# How side-chain swaps shaped a minibinder against an RNA polymerase sigma subunit

The starting design was an acidic, 71-residue minibinder with three helices. It sat with helices 1 and 3 against an arginine-rich helical surface of its target, an Actinomycetes RNA polymerase sigma subunit (possibly just one domain of it). All structures and binding effects here were predicted by a model, and none is an experimental finding.

Target sequence: MRAGDPAAFTALYELHYDDVLRYARRRVDEQAARDVAAETFLVVWRRPGQVPGAEPLPWLYAVARKTLGNVLRARAREAALRVRVRTATVAGVPTVRADHADAVVQNAQVAEALRCLSTRDQEVLQLVAWEDLDLAAAAQVVGCSAATFAVRLHRARRRLGRLLDAPPPKPGSAFPLLETEAR

Starting design: EESLYEELLELLKELKEDIEENKDDSEEDIKAYKKAKKKLEKGGENEELLEDAMSLVYKLIFGDDDEDDED

Here is the predicted structure of the unmutated complex.
């Protein structure tokens, strides 16, 4: 995108704001998602020369991903300072994401298996399943090569599959979905 | 095939990092990784050895019990 071209900015905003907002809404609450989307397009405004001429959406998702990480870290620091616990243990504002909470309740085994995966595994699965990105685009979002993303994706799928094929764990078993350990 | 060697090297680099990050896979996957790496280093230009290395790398990525292989 050309520097100092408000029409180009407006066109990009109108084309992709909803995509970026939806990306954020799938990962955080509504207010934070709006902040992520707004911040993403502030980056576009400040650095229009960095926007790819063709297929800007994966680049926009990459910026949103960085912004989302900043938002989540800021919230974790704020929650720690308030002696705040996760809502899986206490009813509170960060407890329930409307869409994610419903999915978790309806698919407890899958949701528990997914939570046992590394944050990286969870992200690569989400980019493909939710954003419907091909390998090249998803790799651009995370900042790795397409080959690297393919390895991560397929091995993440293998790890998820093994967790889903394992006998259902009882609480306190060796399976990482121990209700008394990590969440 | 001229870039197959380079692609397999890149895949092995990521597999090493992935295996190290996910300790649950460590021992068996480390042995398979070393075997694949050895095959690739021997093979270089040899098409048969490159195909062997590729097979081992793909097994590390996809697993060897992929039942959907029945097409």
């Amino acid at each position: 995108m050309r520097a100092g071209d408000p029409a180009a900015f407006t066109a990009l905003y109108e084309l992709h704001y909803d995509d970026v907002l939806r990306y954020a809404r799938r990962r955080v609450d509504e207010q934070a998602a709006r902040d992520v989307a707004a911040e993403t397009f502030l980056v576009v405004w400040r650095r229009p020369g960095q926007v790819p001429g063709a297929e800007p959406l994966p680049w926009l998702y990459a910026v949103a991903r960085k912004t989302l990480g900043n938002v989540l870290r800021a919230r974790a620091r704020e929650a720690a300072l308030r002696v705040r616990v996760r809502t899986a243990t206490v009813a509170g504002v960060p407890t329930v994401r409307a869409d994610h909470a419903d999915a978790v309740v309806q698919n407890a085994q899958v949701a528990e298996a997914l939570r046992c995966l590394s944050t990286r595994d969870q992200e690569v699965l989400q980019l493909v399943a939710w954003e419907d990105l091909d390998l090249a685009a998803a790799a651009q979002v995370v900042g790795c090569s397409a080959a690297t993303f393919a390895v991560r994706l397929h091995r993440a799928r293998r790890r998820l599959g093994r967790l889903l094929d394992a006998p259902p764990p009882k609480p306190g078993s060796a399976f990482p979905l121990l209700e008394t350990e990590a969440r | 095939e001229e870039s197959l060697y380079e692609e397999l090297l890149e895949l092995l680099k990521e597999l090493k990092e992935d295996i190290e990050e996910n300790k649950d896979d460590s021992e068996e996957d480390i042995k398979a990784y070393k075997k694949a790496k050895k095959k690739l280093e021997k093979g270089g230009e040899n098409e048969e050895l490159l195909e062997d290395a590729m097979s081992l790398v793909y097994k590390l990525i996809f697993g060897d019990d992929d039942e959907d292989d029945e097409d």

The binder's Leu11, Leu15, Ile61 and Phe62 covered a patch formed by target Ala147, Val151 and His154. Nearby, binder Asp18, Asp25 and Asp29 formed salt bridges with target arginines. Each variant was built on the best design so far and compared with it.

## The nonpolar patch and the arginine cluster

Within the binder, p.Glu10Tyr with p.Ile61Glu decreased predicted affinity. Glu10 had hydrogen-bonded to target Ser145, and Ile61 had rested on target Val151 and His154. The variant could not be placed reliably, so its new contacts were unknown. Burying a carboxylate beside valine is usually costly, but either swap could have been responsible.

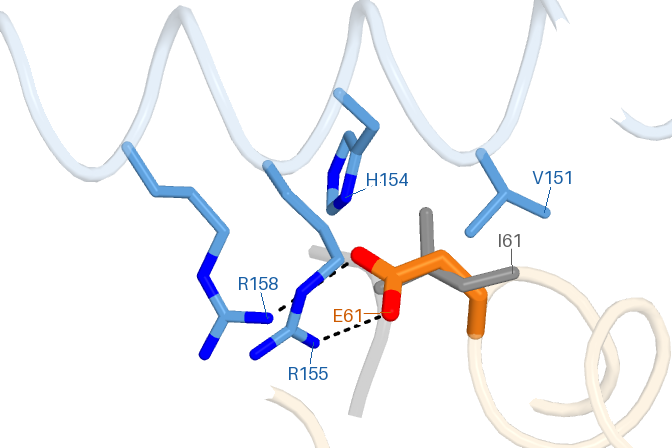
The p.Ile61Glu swap near target Val151, His154, Arg155 and Arg158, with the old side chain gray, the new one orange and target residues blue. Here and below, any dashes link polar atoms that lie close in one sampled model; the description keeps to bonds found in a majority of the models.

The variant carrying p.Asn22Arg and p.Lys59Gln was predicted to be affinity-lowering. Asn22 had lain against target Arg159, while Lys59 had only grazed target Arg158. No dependable pose emerged, though a new arginine facing Arg159 would plausibly be repelled.

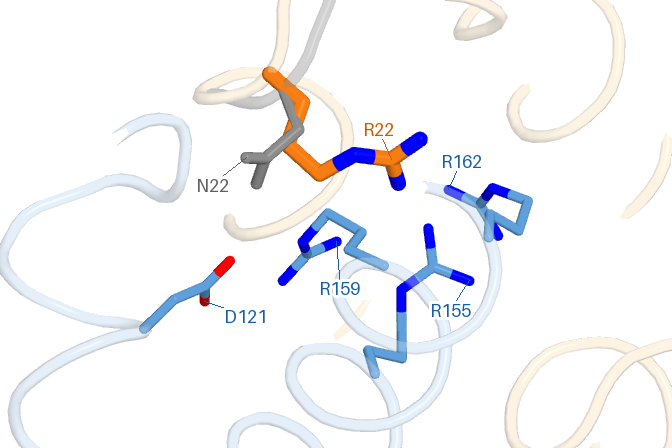
The p.Asn22Arg swap, overlaid on the earlier pose, near target Asp121, Arg155, Arg159 and Arg162.

With p.Asp18Tyr and p.Leu60Tyr, modelled affinity sank below that of the best design so far. Asp18 had bridged target Arg120, Arg155 and Arg159, and the Leu60 backbone had hydrogen-bonded to target Arg155 and Arg158. The new arrangement was uncertain, but a neutral tyrosine cannot replace those salt bridges.

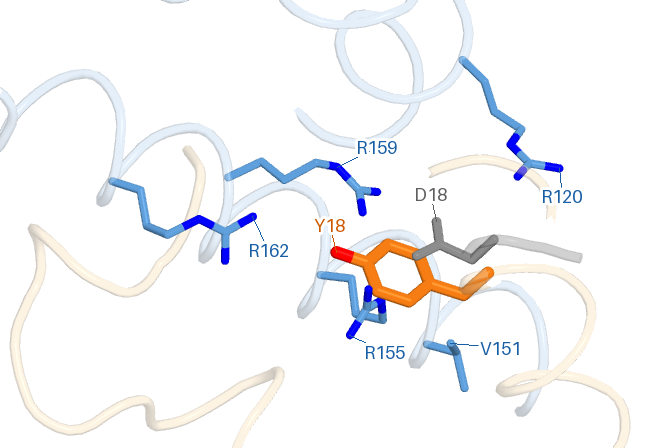
The p.Asp18Tyr swap, overlaid on the earlier pose, among target Arg120, Arg155 and Arg159.

The p.Glu14Ala plus p.Asp18Arg variant was expected to bind less tightly. Glu14 had leaned on target Thr148 and Val151. With no trustworthy pose to inspect, the likelier explanation was the charge reversal at binder position 18, which faced the target's arginines.

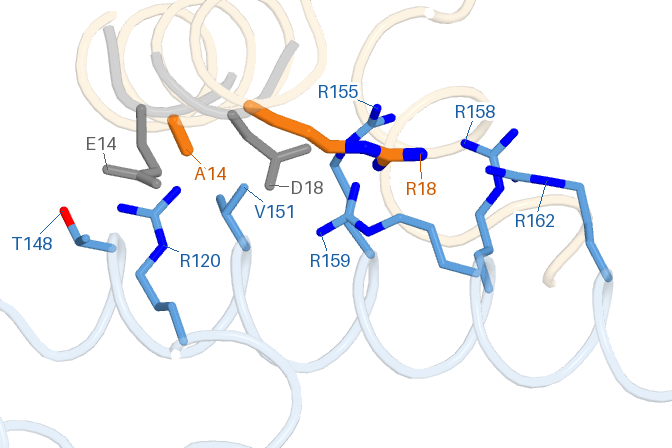
The p.Glu14Ala and p.Asp18Arg swaps, overlaid on the earlier pose, near target Arg120, Thr148, Val151, Arg155 and Arg159.

The p.Glu17Leu swap did not appreciably alter predicted affinity and was not kept. Glu17 had only brushed target Arg120, and leucine found no lasting partner, so little seemed to be lost or gained.

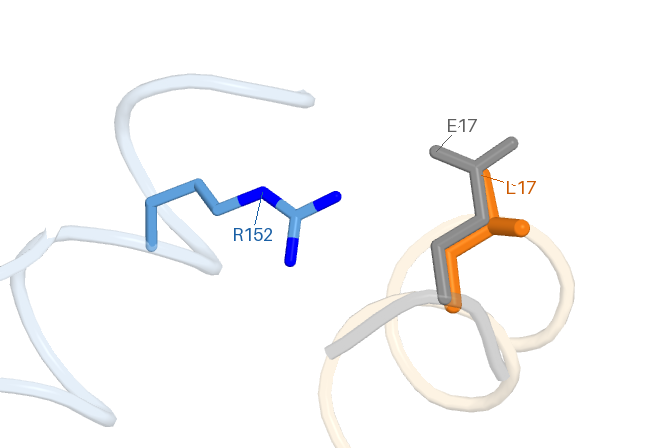
The p.Glu17Leu swap, shown with target Arg152.

Combining p.Glu10Gln with p.Leu11Phe was modelled as affinity-lowering. The original residues had met target Ser145 and Ala147, respectively, and the variant had no reliable placement. A neutral amide may have been a poorer partner for the serine, or phenylalanine may have been too bulky.

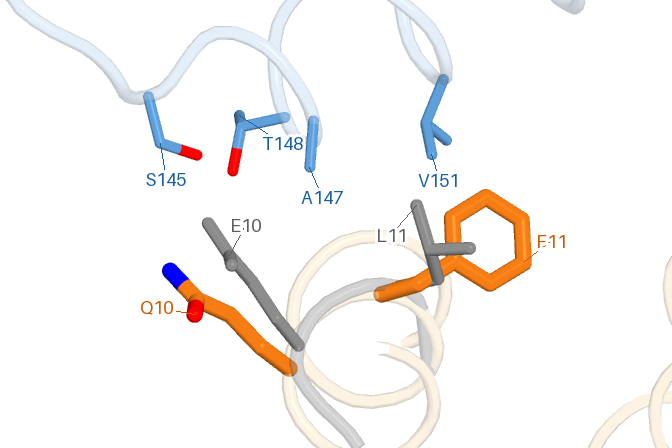
The p.Glu10Gln and p.Leu11Phe swaps, overlaid on the earlier pose, near target Ser145, Ala147, Thr148 and Val151.

## Around target His154, Arg155 and Arg158

With p.Leu60Val, predicted affinity rose above that of the starting design, and the swap was carried forward. Valine kept the backbone hydrogen bonds to target Arg155 and Arg158 and also nestled against Arg155. Binder Asp29 gained a salt bridge to Arg158. The shorter side chain may have let these arginines settle more closely against the binder.

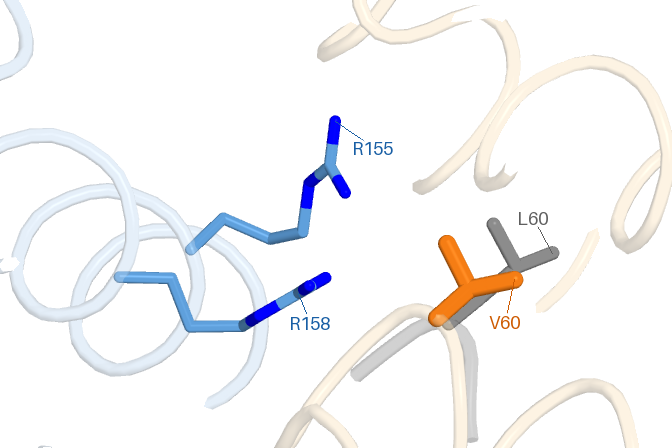
The p.Leu60Val swap beside target Arg155 and Arg158, with the old binder overlaid on the new pose.

The p.Leu15Lys plus p.Asp18Ser variant was expected to bind far less tightly than the best design so far. Leu15 had pressed against target Val151 and Arg155, next to the salt bridges of Asp18. The pose was unresolved, but removing an acid and a nonpolar contact while adding positive charge probably suited this basic surface poorly.

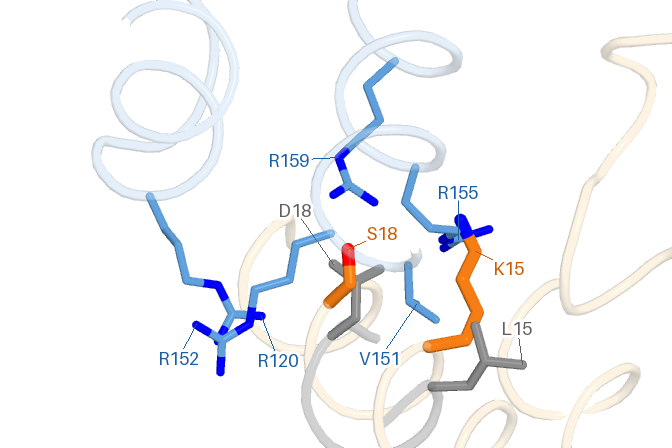
The p.Leu15Lys and p.Asp18Ser swaps, overlaid on the earlier pose, near target Arg120, Val151, Arg155 and Arg159.

Together, p.Asp18Lys and p.Phe62Trp sharply decreased predicted affinity. Lysine reversed the charge facing the arginine cluster, and tryptophan enlarged a ring that had rested on target His154. The new contacts could not be established. Every replacement of Asp18 had accompanied a loss, which implicated that acid, although it was never changed alone.

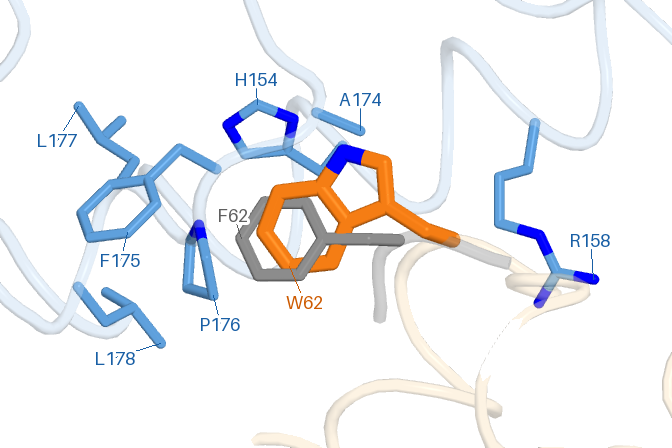
The p.Phe62Trp swap, overlaid on the earlier pose, near target His154, Arg158, Phe175 and Leu177.

The pairing of p.Ile61Phe and p.Phe62Tyr was predicted to be affinity-lowering. Both original side chains had sat on the target's Val151 and His154 patch. The variant lacked a convincing pose, so crowding by the larger replacements remained only a guess.

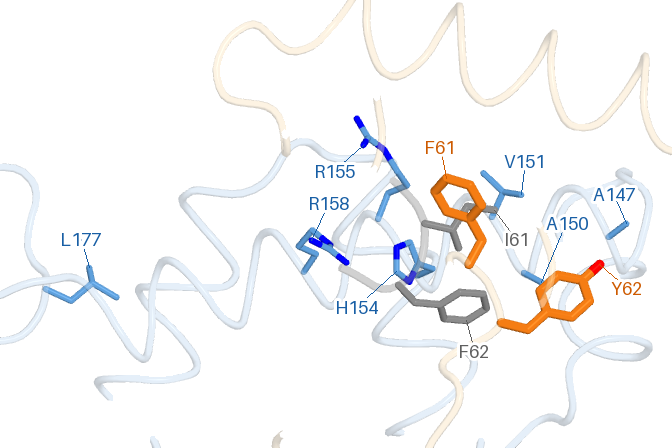
The p.Ile61Phe and p.Phe62Tyr swaps near target Val151, His154, Arg155 and Leu177.

## Along helix 1 and its neighbours

With p.Glu7Lys and p.Ile19Met, computed affinity climbed above that of the best design so far, and both swaps were kept. Glu7 had made no persistent contact, whereas Lys7 lay against target Leu177, presumably using its hydrocarbon stem. Position 19 only skimmed target Arg155 before and after, and binder Asp29 lost its salt bridge to that arginine. The contacts pointed to Lys7, but its effect was not isolated.

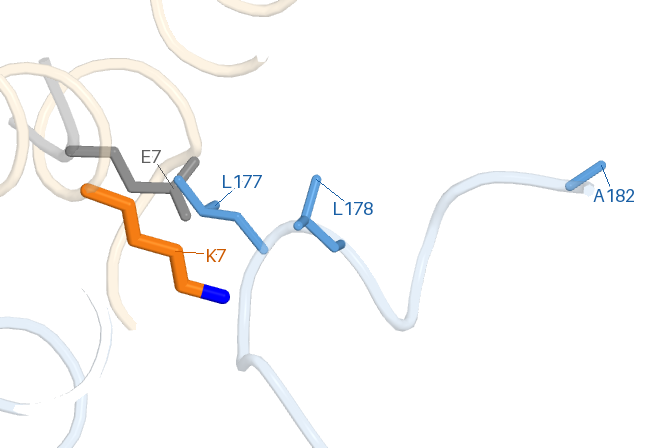
The p.Glu7Lys swap near target Leu177, Leu178 and Ala182.

The p.Glu10Gln plus p.Ile61Leu variant was expected to bind less tightly. Glu10 had hydrogen-bonded to target Ser145 and rested on Ala147, but glutamine hardly reached either. At position 61, contact shifted from target His154 to Val151 and Arg155. Binder Lys7 picked up target Leu178, while binder Glu14 lost a salt bridge to target Arg152. Even conservative swaps apparently disturbed the fit here.

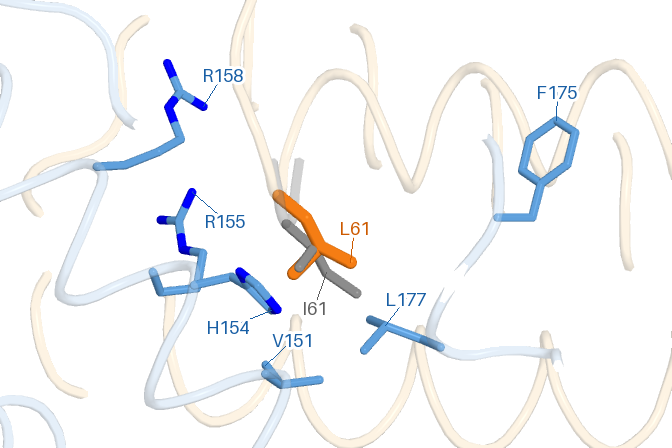
The p.Ile61Leu swap near target Val151, His154, Arg155 and Arg158.

The p.Glu14Ala and p.Met54Lys swaps together increased predicted affinity and were carried forward. Alanine gave up the hydrogen bond to target Thr148 and the salt bridge to Arg152, yet stayed against Thr148 and Val151. Met54 had grazed target Glu181, and Lys54 had no stable partner. These contacts did not explain the gain. The result did suggest that p.Asp18Arg had been the problem when Ala14 was first tried.

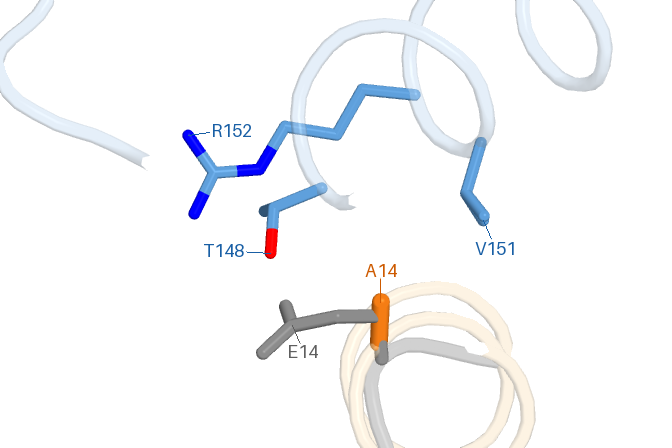
The p.Glu14Ala swap beside target Thr148, Val151 and Arg152.

The variant with p.Glu1Ser and p.Glu21Tyr was modelled as affinity-enhancing and became the best design so far. Position 1 had no lasting contact in either form. Glu21 had by then scarcely reached target Arg120, whereas tyrosine lay against it, as aromatic rings often do with arginine. Binder Glu17 and Asp18 gained salt bridges to Arg120, although binder Asp24 lost contact with target Arg159. The ring may have steadied Arg120 near those acids.

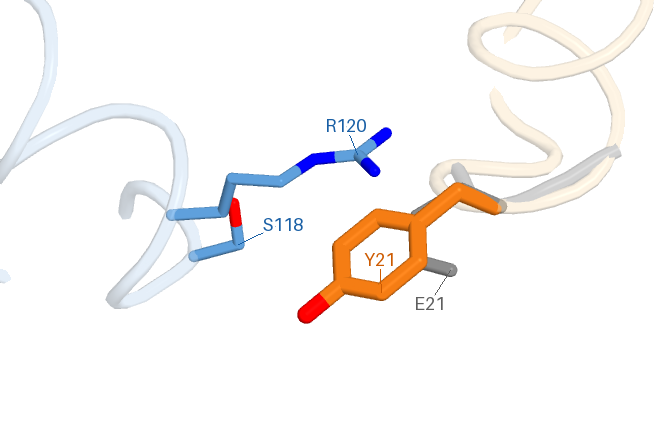
The p.Glu21Tyr swap near target Ser118 and Arg120, with the old binder overlaid on the new pose.

## Helix 3 and the target's C-terminal stretch

With p.Lys54Ile and p.Val60Lys, predicted affinity sank far below that of the best design so far. Neither residue at position 54 engaged the target steadily. Lys60 lost the backbone hydrogen bonds to target Arg155 and Arg158 and merely brushed the latter. Binder Leu15 came away from target Val151, and binder Asp18 and Asp25 lost salt bridges to Arg120 and Arg155, respectively. New bonds from binder Asp24 to Arg155 and from the Ile61 backbone to Arg158 evidently did not compensate. Repulsion between Lys60 and the arginines was the likeliest cause.

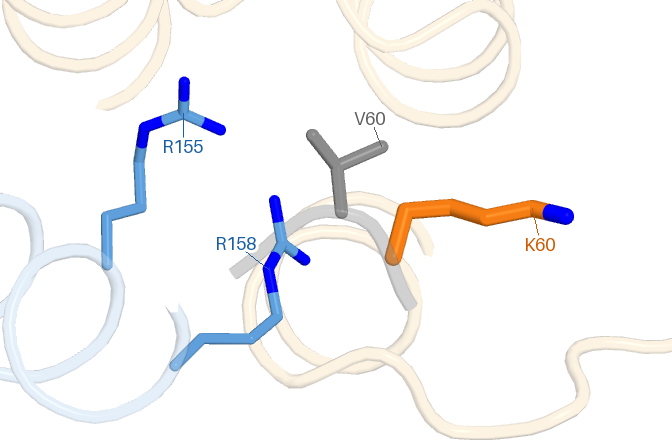
The p.Val60Lys swap beside target Arg155 and Arg158.

The p.Lys7Tyr plus p.Lys59Leu variant was expected to bind about as well as the best design so far and was not kept. Position 7 traded target Leu177 for Leu178, position 59 still only grazed target Arg158, and binder Asp24 regained target Arg159. One leucine contact may simply have substituted for another.

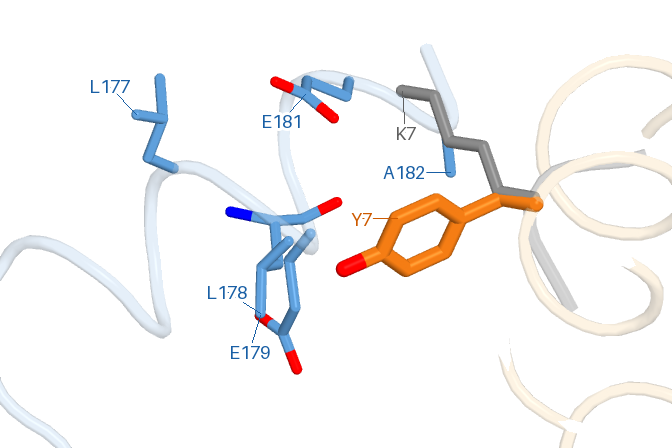
The p.Lys7Tyr swap near target Leu177, Leu178 and Glu181.

## The interface as a whole

The best design overall carried p.Glu1Ser, p.Glu7Lys, p.Glu14Ala, p.Ile19Met, p.Glu21Tyr, p.Met54Lys and p.Leu60Val. It was predicted to bind far better than the starting design, with a confidently modelled interface.

Final design: SESLYEKLLELLKALKEDMEYNKDDSEEDIKAYKKAKKKLEKGGENEELLEDAKSLVYKVIFGDDDEDDED

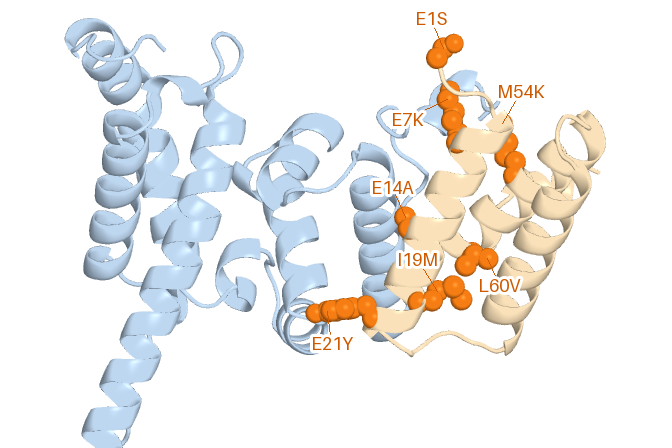
The final complex, with the target pale blue, the binder pale orange and side chains that differ from the start as orange spheres.

The predictions favored a binder that met the target's arginines with acids. Binder Asp18 was central, reaching Arg120, Arg155 and Arg159, with support from binder Glu17, Asp24, Asp25 and Asp29. They also favored a snug nonpolar patch, with binder Ala14, Leu15 and Ile61 around target Val151, binder Phe62 on His154, Pro171 and Phe175, and binder Leu11 on Phe175 and Leu177.

Valine at binder position 60, with its backbone bonded to target Arg155 and Arg158, was the only gain traced to a single swap. At the edges, the preferred design placed Glu10 at target Ser145, Tyr21 against Arg120, and a side chain at position 7 long enough to reach Leu177 or Leu178.

The predictions disfavored positive charge at binder positions 15, 18, 22 and 60, loss of Glu10 or Asp18, replacement of Ile61, and larger rings at positions 11 and 62. Those warnings all came from paired swaps, so the recurring patterns deserve more weight than any single case.